Substitutions in a minibinder against a Dyadobacter DUF86 protein

The target was a DUF86 domain-containing protein from Dyadobacter.

Target sequence: MKNNLGDPERLAHILEAIENIEMFLQNMDFAEFEISKLHLSATERQLEIIGEATASISSDTKLKFPEIEWQPIKRFRNIIAHEYFGVSTQILWGVVRKELPTLKLQIQNAIDHLNR

Starting binder sequence: PRLTPEEKARAIAEIEAEWDRIFKGWWKHLRDAKGPPGDPDSMRIYREYFDAMDAAHARLRAVKAQ

A model of the two together, with the target as the first chain:
Amino acid sequence: MKNNLGDPERLAHILEAIENIEMFLQNMDFAEFEISKLHLSATERQLEIIGEATASISSDTKLKFPEIEWQPIKRFRNIIAHEYFGVSTQILWGVVRKELPTLKLQIQNAIDHLNR
Amino acid sequence: PRLTPEEKARAIAEIEAEWDRIFKGWWKHLRDAKGPPGDPDSMRIYREYFDAMDAAHARLRAVKAQ
Repeated sequence: MKNNLGDPERLAHILEAIENIEMFLQNMDFAEFEISKLHLSATERQLEIIGEATASISSDTKLKFPEIEWQPIKRFRNIIAHEYFGVSTQILWGVVRKELPTLKLQIQNAIDHLNR
Repeated sequence: PRLTPEEKARAIAEIEAEWDRIFKGWWKHLRDAKGPPGDPDSMRIYREYFDAMDAAHARLRAVKAQ
């Protein structure tokens, strides 16, 4: 990987994408989510953005924040991008509800630490 | 007669817990995986997890419809 000069911007993109998902799904339950092609597509796109930005983060930054699950997030993006049969709605919902809240806090902390 | 409300609630909770365990296993596999992203063996393993989660979800829908 290249040096870490662009990492603060990449982290900011991750945070923005998480916040977009939160806004899209505010006050929504799974039953509403699974039948809404609009919310499904919008959420999937933001998850792809998160994964793309994650893949671009330098190794130096990843080593500073080892609590962040860099590899699963990157690998999930590859699944979304290359999956012939698609990712089911409950799997997208699972990632959003089970993994993103912790990631958001960890990304904010990383931004604050690097912001000087 | 079908399931009582208590039996239905218990069945739902058990299937949801099963789904959660499968999801966590899949996420752990992503965390621990070695080799290049998107290799055929990894993609086959991911499909197996997705099929299992989809099957558990289908069972959940069937119980809720009772």

All structures and binding effects described here were predicted by computation, and none was measured in a laboratory.

1. The first mutant changed Trp26 to Phe in the binder's first helix, where the tryptophan lay against the target's Phe76, Ile79, Ile91 and Val95. The substitution was predicted to improve binding. Phenylalanine gave up Val95 but kept the rest of this hydrophobic patch, and binder Phe50 gained contact with target Val87 and Ser88. The smaller ring may have let both helices settle more comfortably. This mutant became the parent, the design on which further substitutions were made.

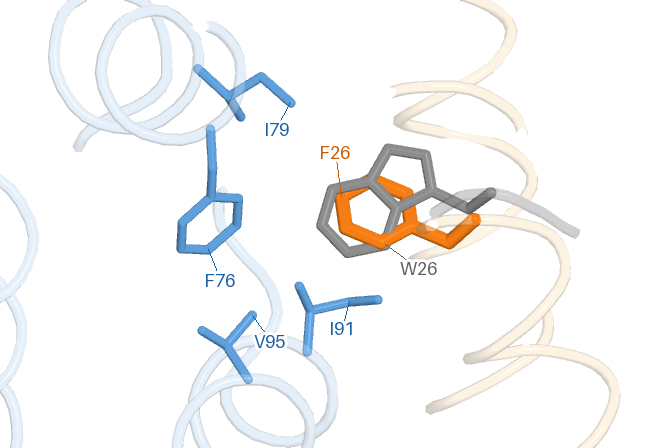
Trp26 to Phe, with the old side chain in gray, the new one in orange, and target residues Phe76, Ile79, Ile91 and Val95 in blue. Only one of the repeated predictions is pictured each time, with dashes for its possible hydrogen bonds; the discussion ignores those that don't recur across predictions.

2. Lys34, in the binder's loop, only grazed the target's Arg75. Changing Lys34 to Glu left predicted binding essentially unchanged, and the parent was kept. Although its charge now complemented the arginine, the glutamate remained just as peripheral, probably too loosely associated for the reversal to matter.

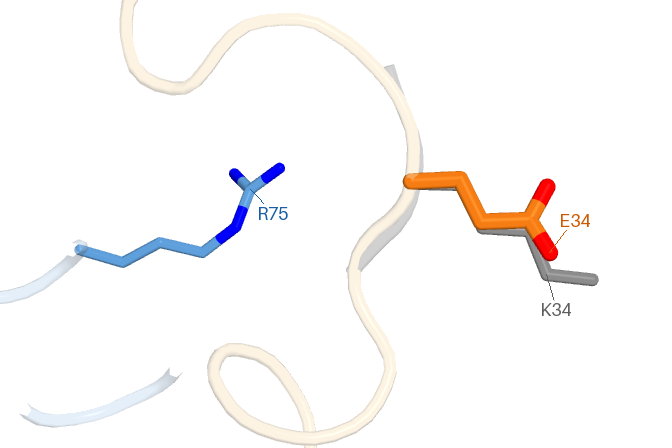
Lys34 to Glu, shown with target Arg75.

3. Leu30 of the first helix touched the target's Pro72 and Phe76 and made a backbone hydrogen bond to Gln71. With Leu30 changed to Ala, the mutant was predicted to bind more weakly and was set aside. The hydrogen bond and the proline contact survived, but alanine did not reach Phe76, suggesting that leucine's longer side chain supplied useful hydrophobic packing.

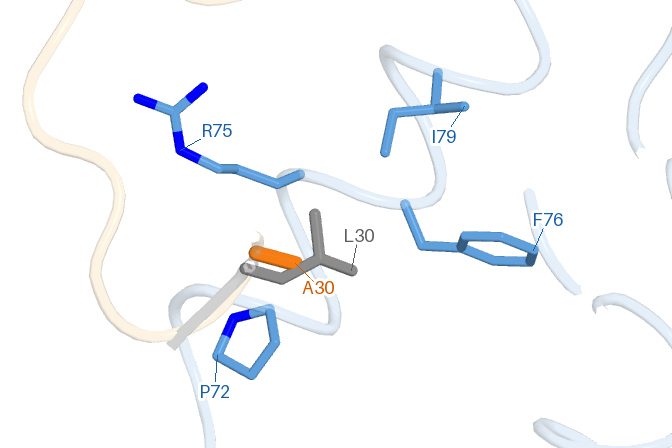
Leu30 to Ala, shown with target Pro72, Arg75, Phe76 and Ile79.

4. In the binder's second helix, Met53 rested against the target's Gln90 and Ile91. Met53 to Trp was strongly disfavored by the calculation, so methionine stayed. Tryptophan touched the same residues, but binder Trp19 lost its hydrogen bond to target Gln90 and its contact with Gly94, and binder Phe50 lost Val87. The bulky, rigid ring probably displaced neighbors that a flexible methionine could accommodate.

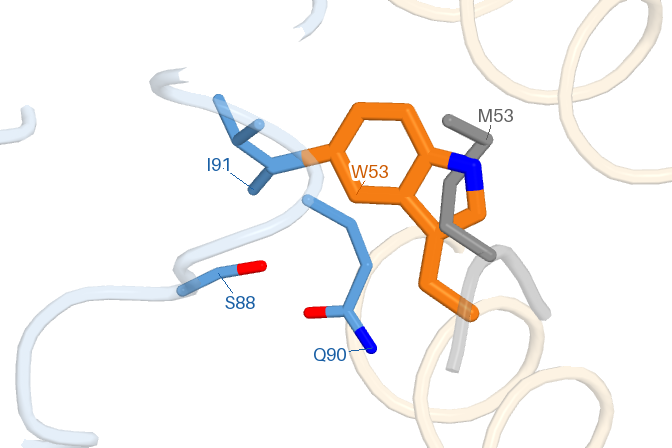
Met53 to Trp, shown with target Ser88, Gln90 and Ile91.

5. Two substitutions were made together in the second helix, Tyr46 to His and His57 to Asn. Tyr46 had touched the target's Ile79, while His57 had contacted Phe30 and hydrogen-bonded to Glu34 and Gln90 on the target. The double mutant came out ahead in the prediction and became the parent. His46 retained Ile79 and added a hydrogen bond to target Glu83, whereas Asn57 kept the histidine's contacts except for the bond to Gln90. The smaller polar side chains may have fitted better, but the gain could not be assigned to either alone.

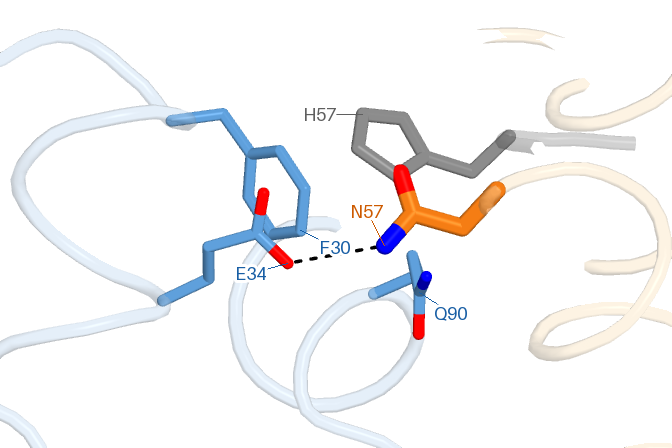
His57 to Asn, shown with target Phe30, Glu34 and Gln90.

6. The next mutant changed His46 to Ile, replacing the side chain that touched target Ile79 and hydrogen-bonded to Glu83. It performed about as well as the parent in silico, and histidine was retained. Isoleucine contacted only Ile79, while binder Arg47 formed a salt bridge with Glu83. Either that bridge compensated, or the histidine's hydrogen bond had been worth little.

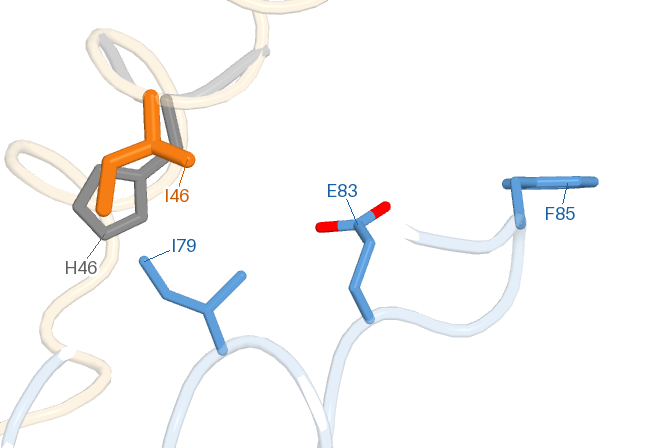
His46 to Ile, shown with target Ile79, Glu83 and Phe85.

7. Arg47, in the second helix, lay against Phe85 in a target loop. Arg47 to Tyr was predicted to impair binding and was not adopted. Tyrosine made only glancing contact with the target's Glu83 and Phe85. A long, flexible arginine can lie along an aromatic ring, and the stiffer tyrosine apparently could not reproduce that arrangement.

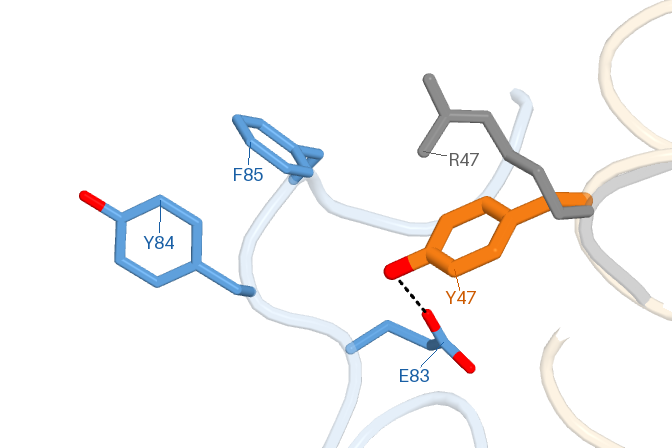
Arg47 to Tyr, shown with target Glu83, Tyr84 and Phe85.

8. The same residue, still touching target Phe85 in the parent, was then changed from Arg47 to Asn. This mutant underperformed in silico, and arginine stayed. Asparagine had no consistent contact with the target, and binder Phe50 lost Val87, although binder Trp19 regained its hydrogen bond to Gln90. Both replacements suggested that reaching Phe85 mattered, perhaps along with a positive charge near the target's Glu83.

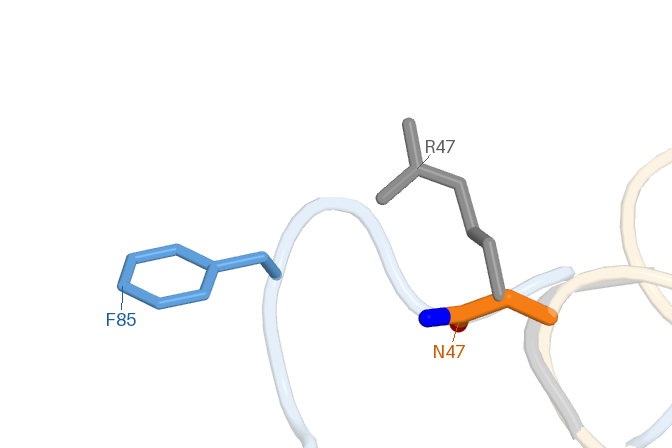
Arg47 to Asn, shown with target Phe85.

9. Phe50 of the second helix contacted the target's Ile79, Gly86, Val87, Ser88 and Ile91. The calculation neither favored nor disfavored Phe50 to Tyr, and the parent stood. Tyrosine hydrogen-bonded to target Glu83 and touched Phe85 but lost Ile79 and Gly86. The new interactions seemed to offset those surrendered.

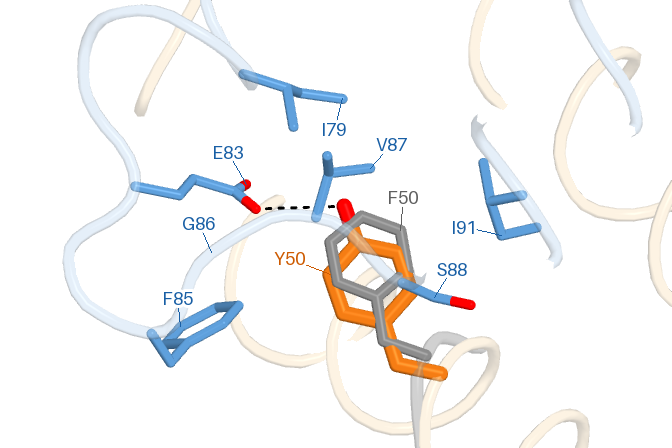
Phe50 to Tyr, shown with target Ile79, Glu83, Phe85, Gly86, Val87, Ser88 and Ile91.

10. Phe26 to Trp restored the starting residue where phenylalanine had been touching the target's Phe76, Ile79 and Ile91. The mutant was predicted to bind much more weakly and was discarded. Tryptophan recovered Val95 but lost Ile79. In addition, binder Trp27 lost target Phe76, and binder His46 lost its hydrogen bond to Glu83. As in the first mutant, the larger ring appeared to fit this patch less well, disturbing the residues around it.

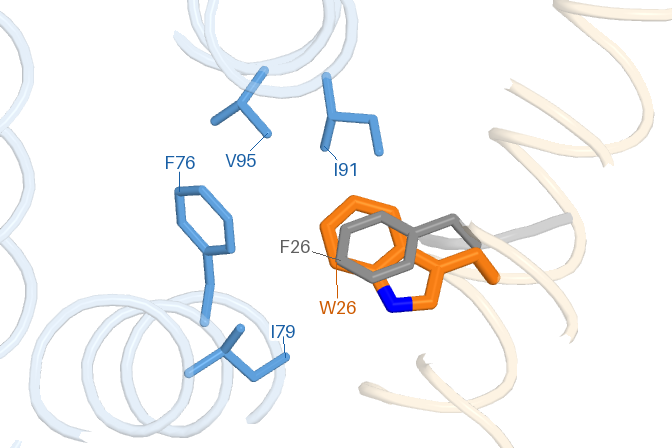
Phe26 to Trp, shown with target Phe76, Ile79, Ile91 and Val95.

11. Trp27, in the first helix, hydrogen-bonded to the target's Glu69 and Glu99 and lay against Pro72, Phe76 and Val95. When Trp27 was changed to Arg, the mutant came out far behind in the prediction, leaving the parent in place. It could not be positioned reliably on the target, so its contacts were unknown. Arginine might have suited the glutamates, but it presumably could not replace the broad nonpolar face of the indole ring.

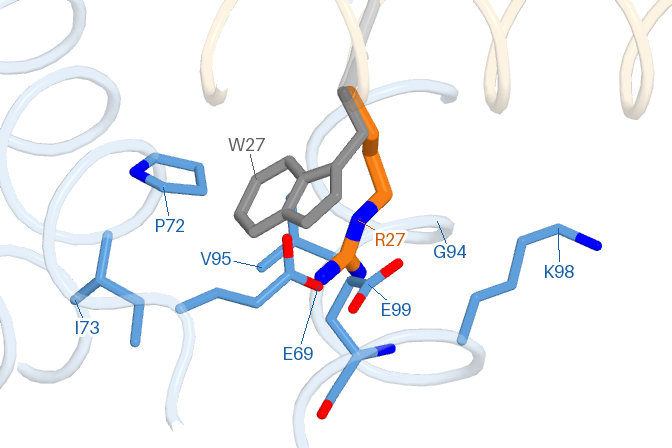
Trp27 to Arg, laid onto the parent's pose, with target Glu69, Pro72, Ile73, Gly94, Val95, Lys98 and Glu99.

12. The loop residue Gly38 made only marginal contact with the target's Asn78. Gly38 to Gln had no clear effect on predicted binding and was not carried forward. Glutamine reached target His82 and binder Pro37 touched Arg75, but binder His46 lost its hold on Glu83. The gains and losses may simply have cancelled.

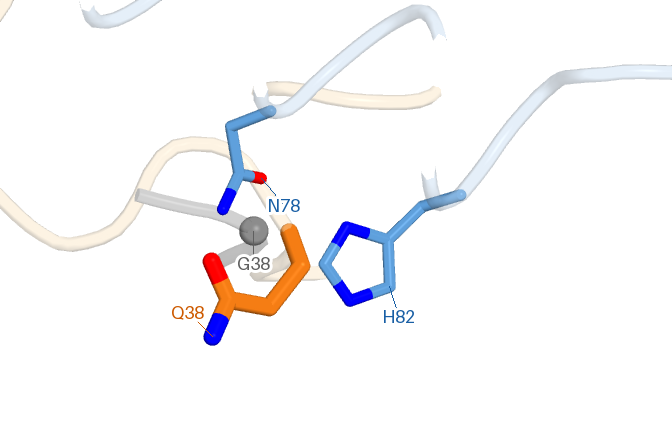
Gly38 to Gln, shown with target Asn78 and His82.

13. This mutant combined Trp19 to Tyr with Trp27 to Ala, both in the first helix. Trp19 had touched the target's Gln90, and Trp27 had spanned Glu69, Pro72, Phe76, Val95 and Glu99. The pair was predicted to impair binding severely, and neither substitution was kept. No dependable binding arrangement emerged. Loss of Trp27 was a plausible cause, given the result with arginine there, but the effect of Tyr19 could not be separated from it.

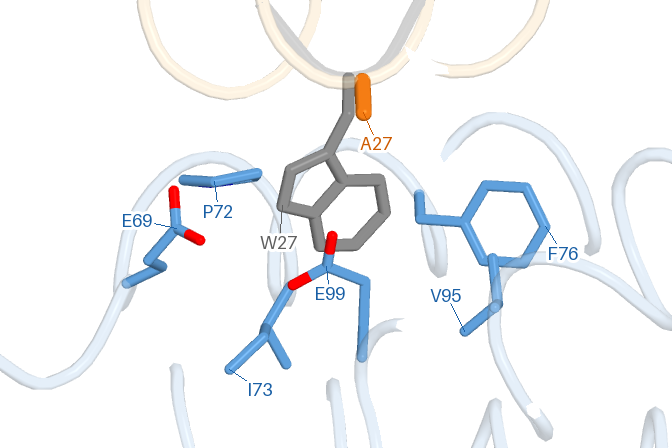
Trp27 to Ala, laid onto the parent's pose, with target Glu69, Pro72, Ile73, Phe76, Val95 and Glu99.

14. Trp19, whose contact with the target was limited to Gln90, was next changed on its own, from Trp19 to Ile. The mutant was predicted to bind more tightly and became the parent. Isoleucine preserved the Gln90 contact, while binder Met53 reached target Ser88 and binder Asp54 recovered a hydrogen bond to that serine. Removing bulk may have allowed the second helix to sit closer to the target.

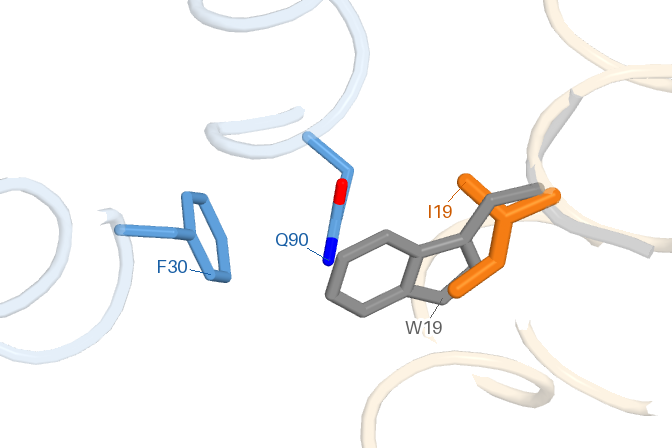
Trp19 to Ile, shown with target Phe30 and Gln90.

15. Arg31 of the first helix formed a salt bridge with the target's Glu69 and a backbone hydrogen bond to Gln71. Arg31 to Lys came out level with the parent in the prediction, so arginine was retained. Lysine kept both interactions and also touched target Pro72, suggesting that either long, positively charged side chain could serve.

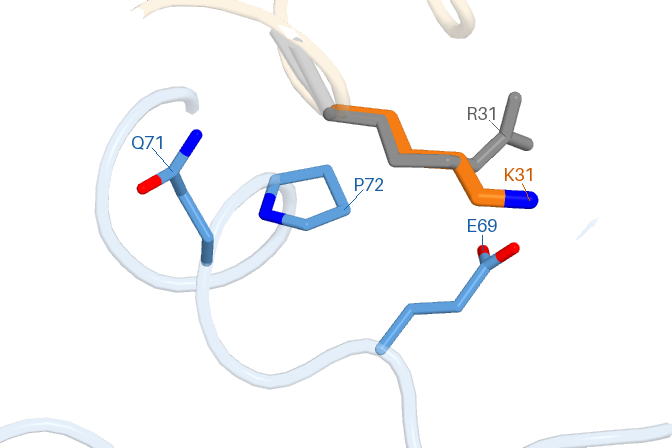
Arg31 to Lys, shown with target Glu69, Gln71 and Pro72.

16. Asp32 to Glu, in the first helix, was paired with Met53 to Phe, in the second. Asp32 had just brushed the target's Gln71, and Met53 had contacted Ser88, Gln90 and Ile91. The calculation disfavored the combination, and the parent was unchanged. Both new residues kept the old contacts, but binder Phe23 lost target Ile91, and binder Arg47 and Phe50 lost Phe85. Crowding by a ring at position 53 would agree with the tryptophan mutant, though a contribution from Glu32 could not be excluded.

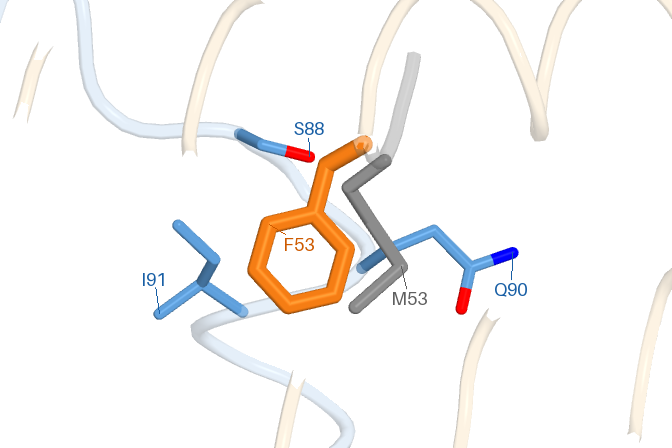
Met53 to Phe, shown with target Ser88, Gln90 and Ile91.

17. In the parent, binder Asn57 touched the target's Phe30 and hydrogen-bonded to its Glu34 and Gln90. Asn57 to Ser was predicted to bind about equally well and was not adopted. Serine retained only the bond to Gln90, which suggested that the other interactions added little.

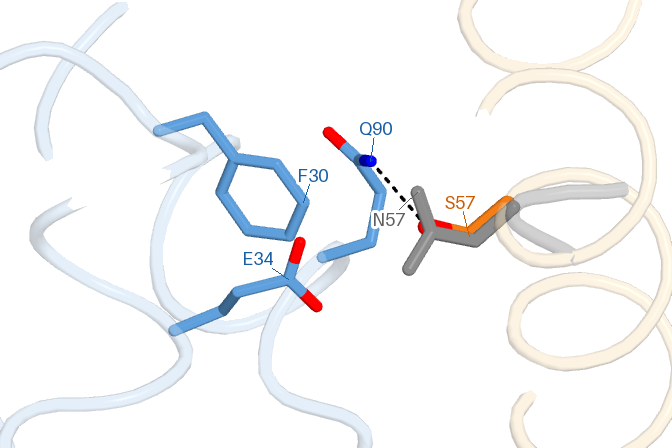
Asn57 to Ser, shown with target Phe30, Glu34 and Gln90.

The best design was therefore mutant 14, which carried Trp19 to Ile, Trp26 to Phe, Tyr46 to His and His57 to Asn. It outperformed the starting binder by a wide margin in silico, and its interface was predicted with confidence.

Final binder sequence: PRLTPEEKARAIAEIEAEIDRIFKGFWKHLRDAKGPPGDPDSMRIHREYFDAMDAANARLRAVKAQ

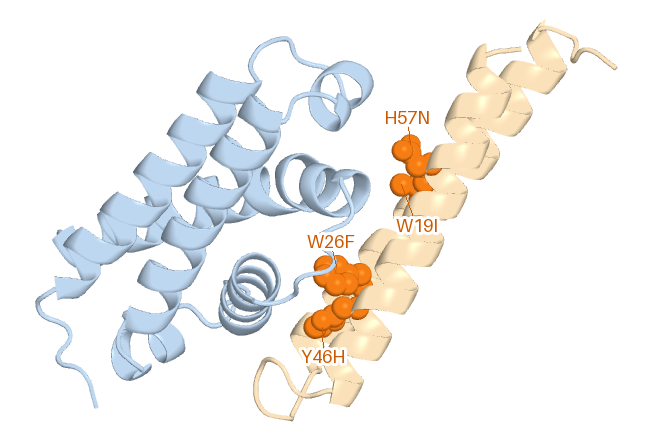
The final complex, with the target in pale blue, the binder in pale orange, and side chains that differ from the start as orange spheres.

Against this target, the predictions favored closely fitted hydrophobic side chains over the surface formed by its Pro72, Phe76, Ile79, Ile91 and Val95. On the binder's first helix, that meant phenylalanine at 26, leucine at 30, and tryptophan at 27, which combined nonpolar packing with hydrogen bonds to target Glu69 and Glu99. The compact isoleucine was preferred to tryptophan at 19. On the second helix, the calculation favored arginine at 47 against target Phe85 and a flexible methionine at 53, and accepted phenylalanine or tyrosine at 50. Binder Phe23 and the salt bridge from binder Asp20 to target Lys98 also belonged to the modelled interface, but neither was varied.

The remaining positions examined were more forgiving in the predictions, accepting arginine or lysine at 31, histidine or isoleucine at 46, asparagine or serine at 57, and the loop substitutions tried at 34 and 38. New hydrogen bonds did not in themselves bring a predicted gain. The changes to avoid, by these calculations, were removing Trp27, shortening Leu30, replacing Arg47 with a residue unable to lie against target Phe85, and placing tryptophan at 26 or 53, where extra bulk appeared to cost neighboring residues their contacts.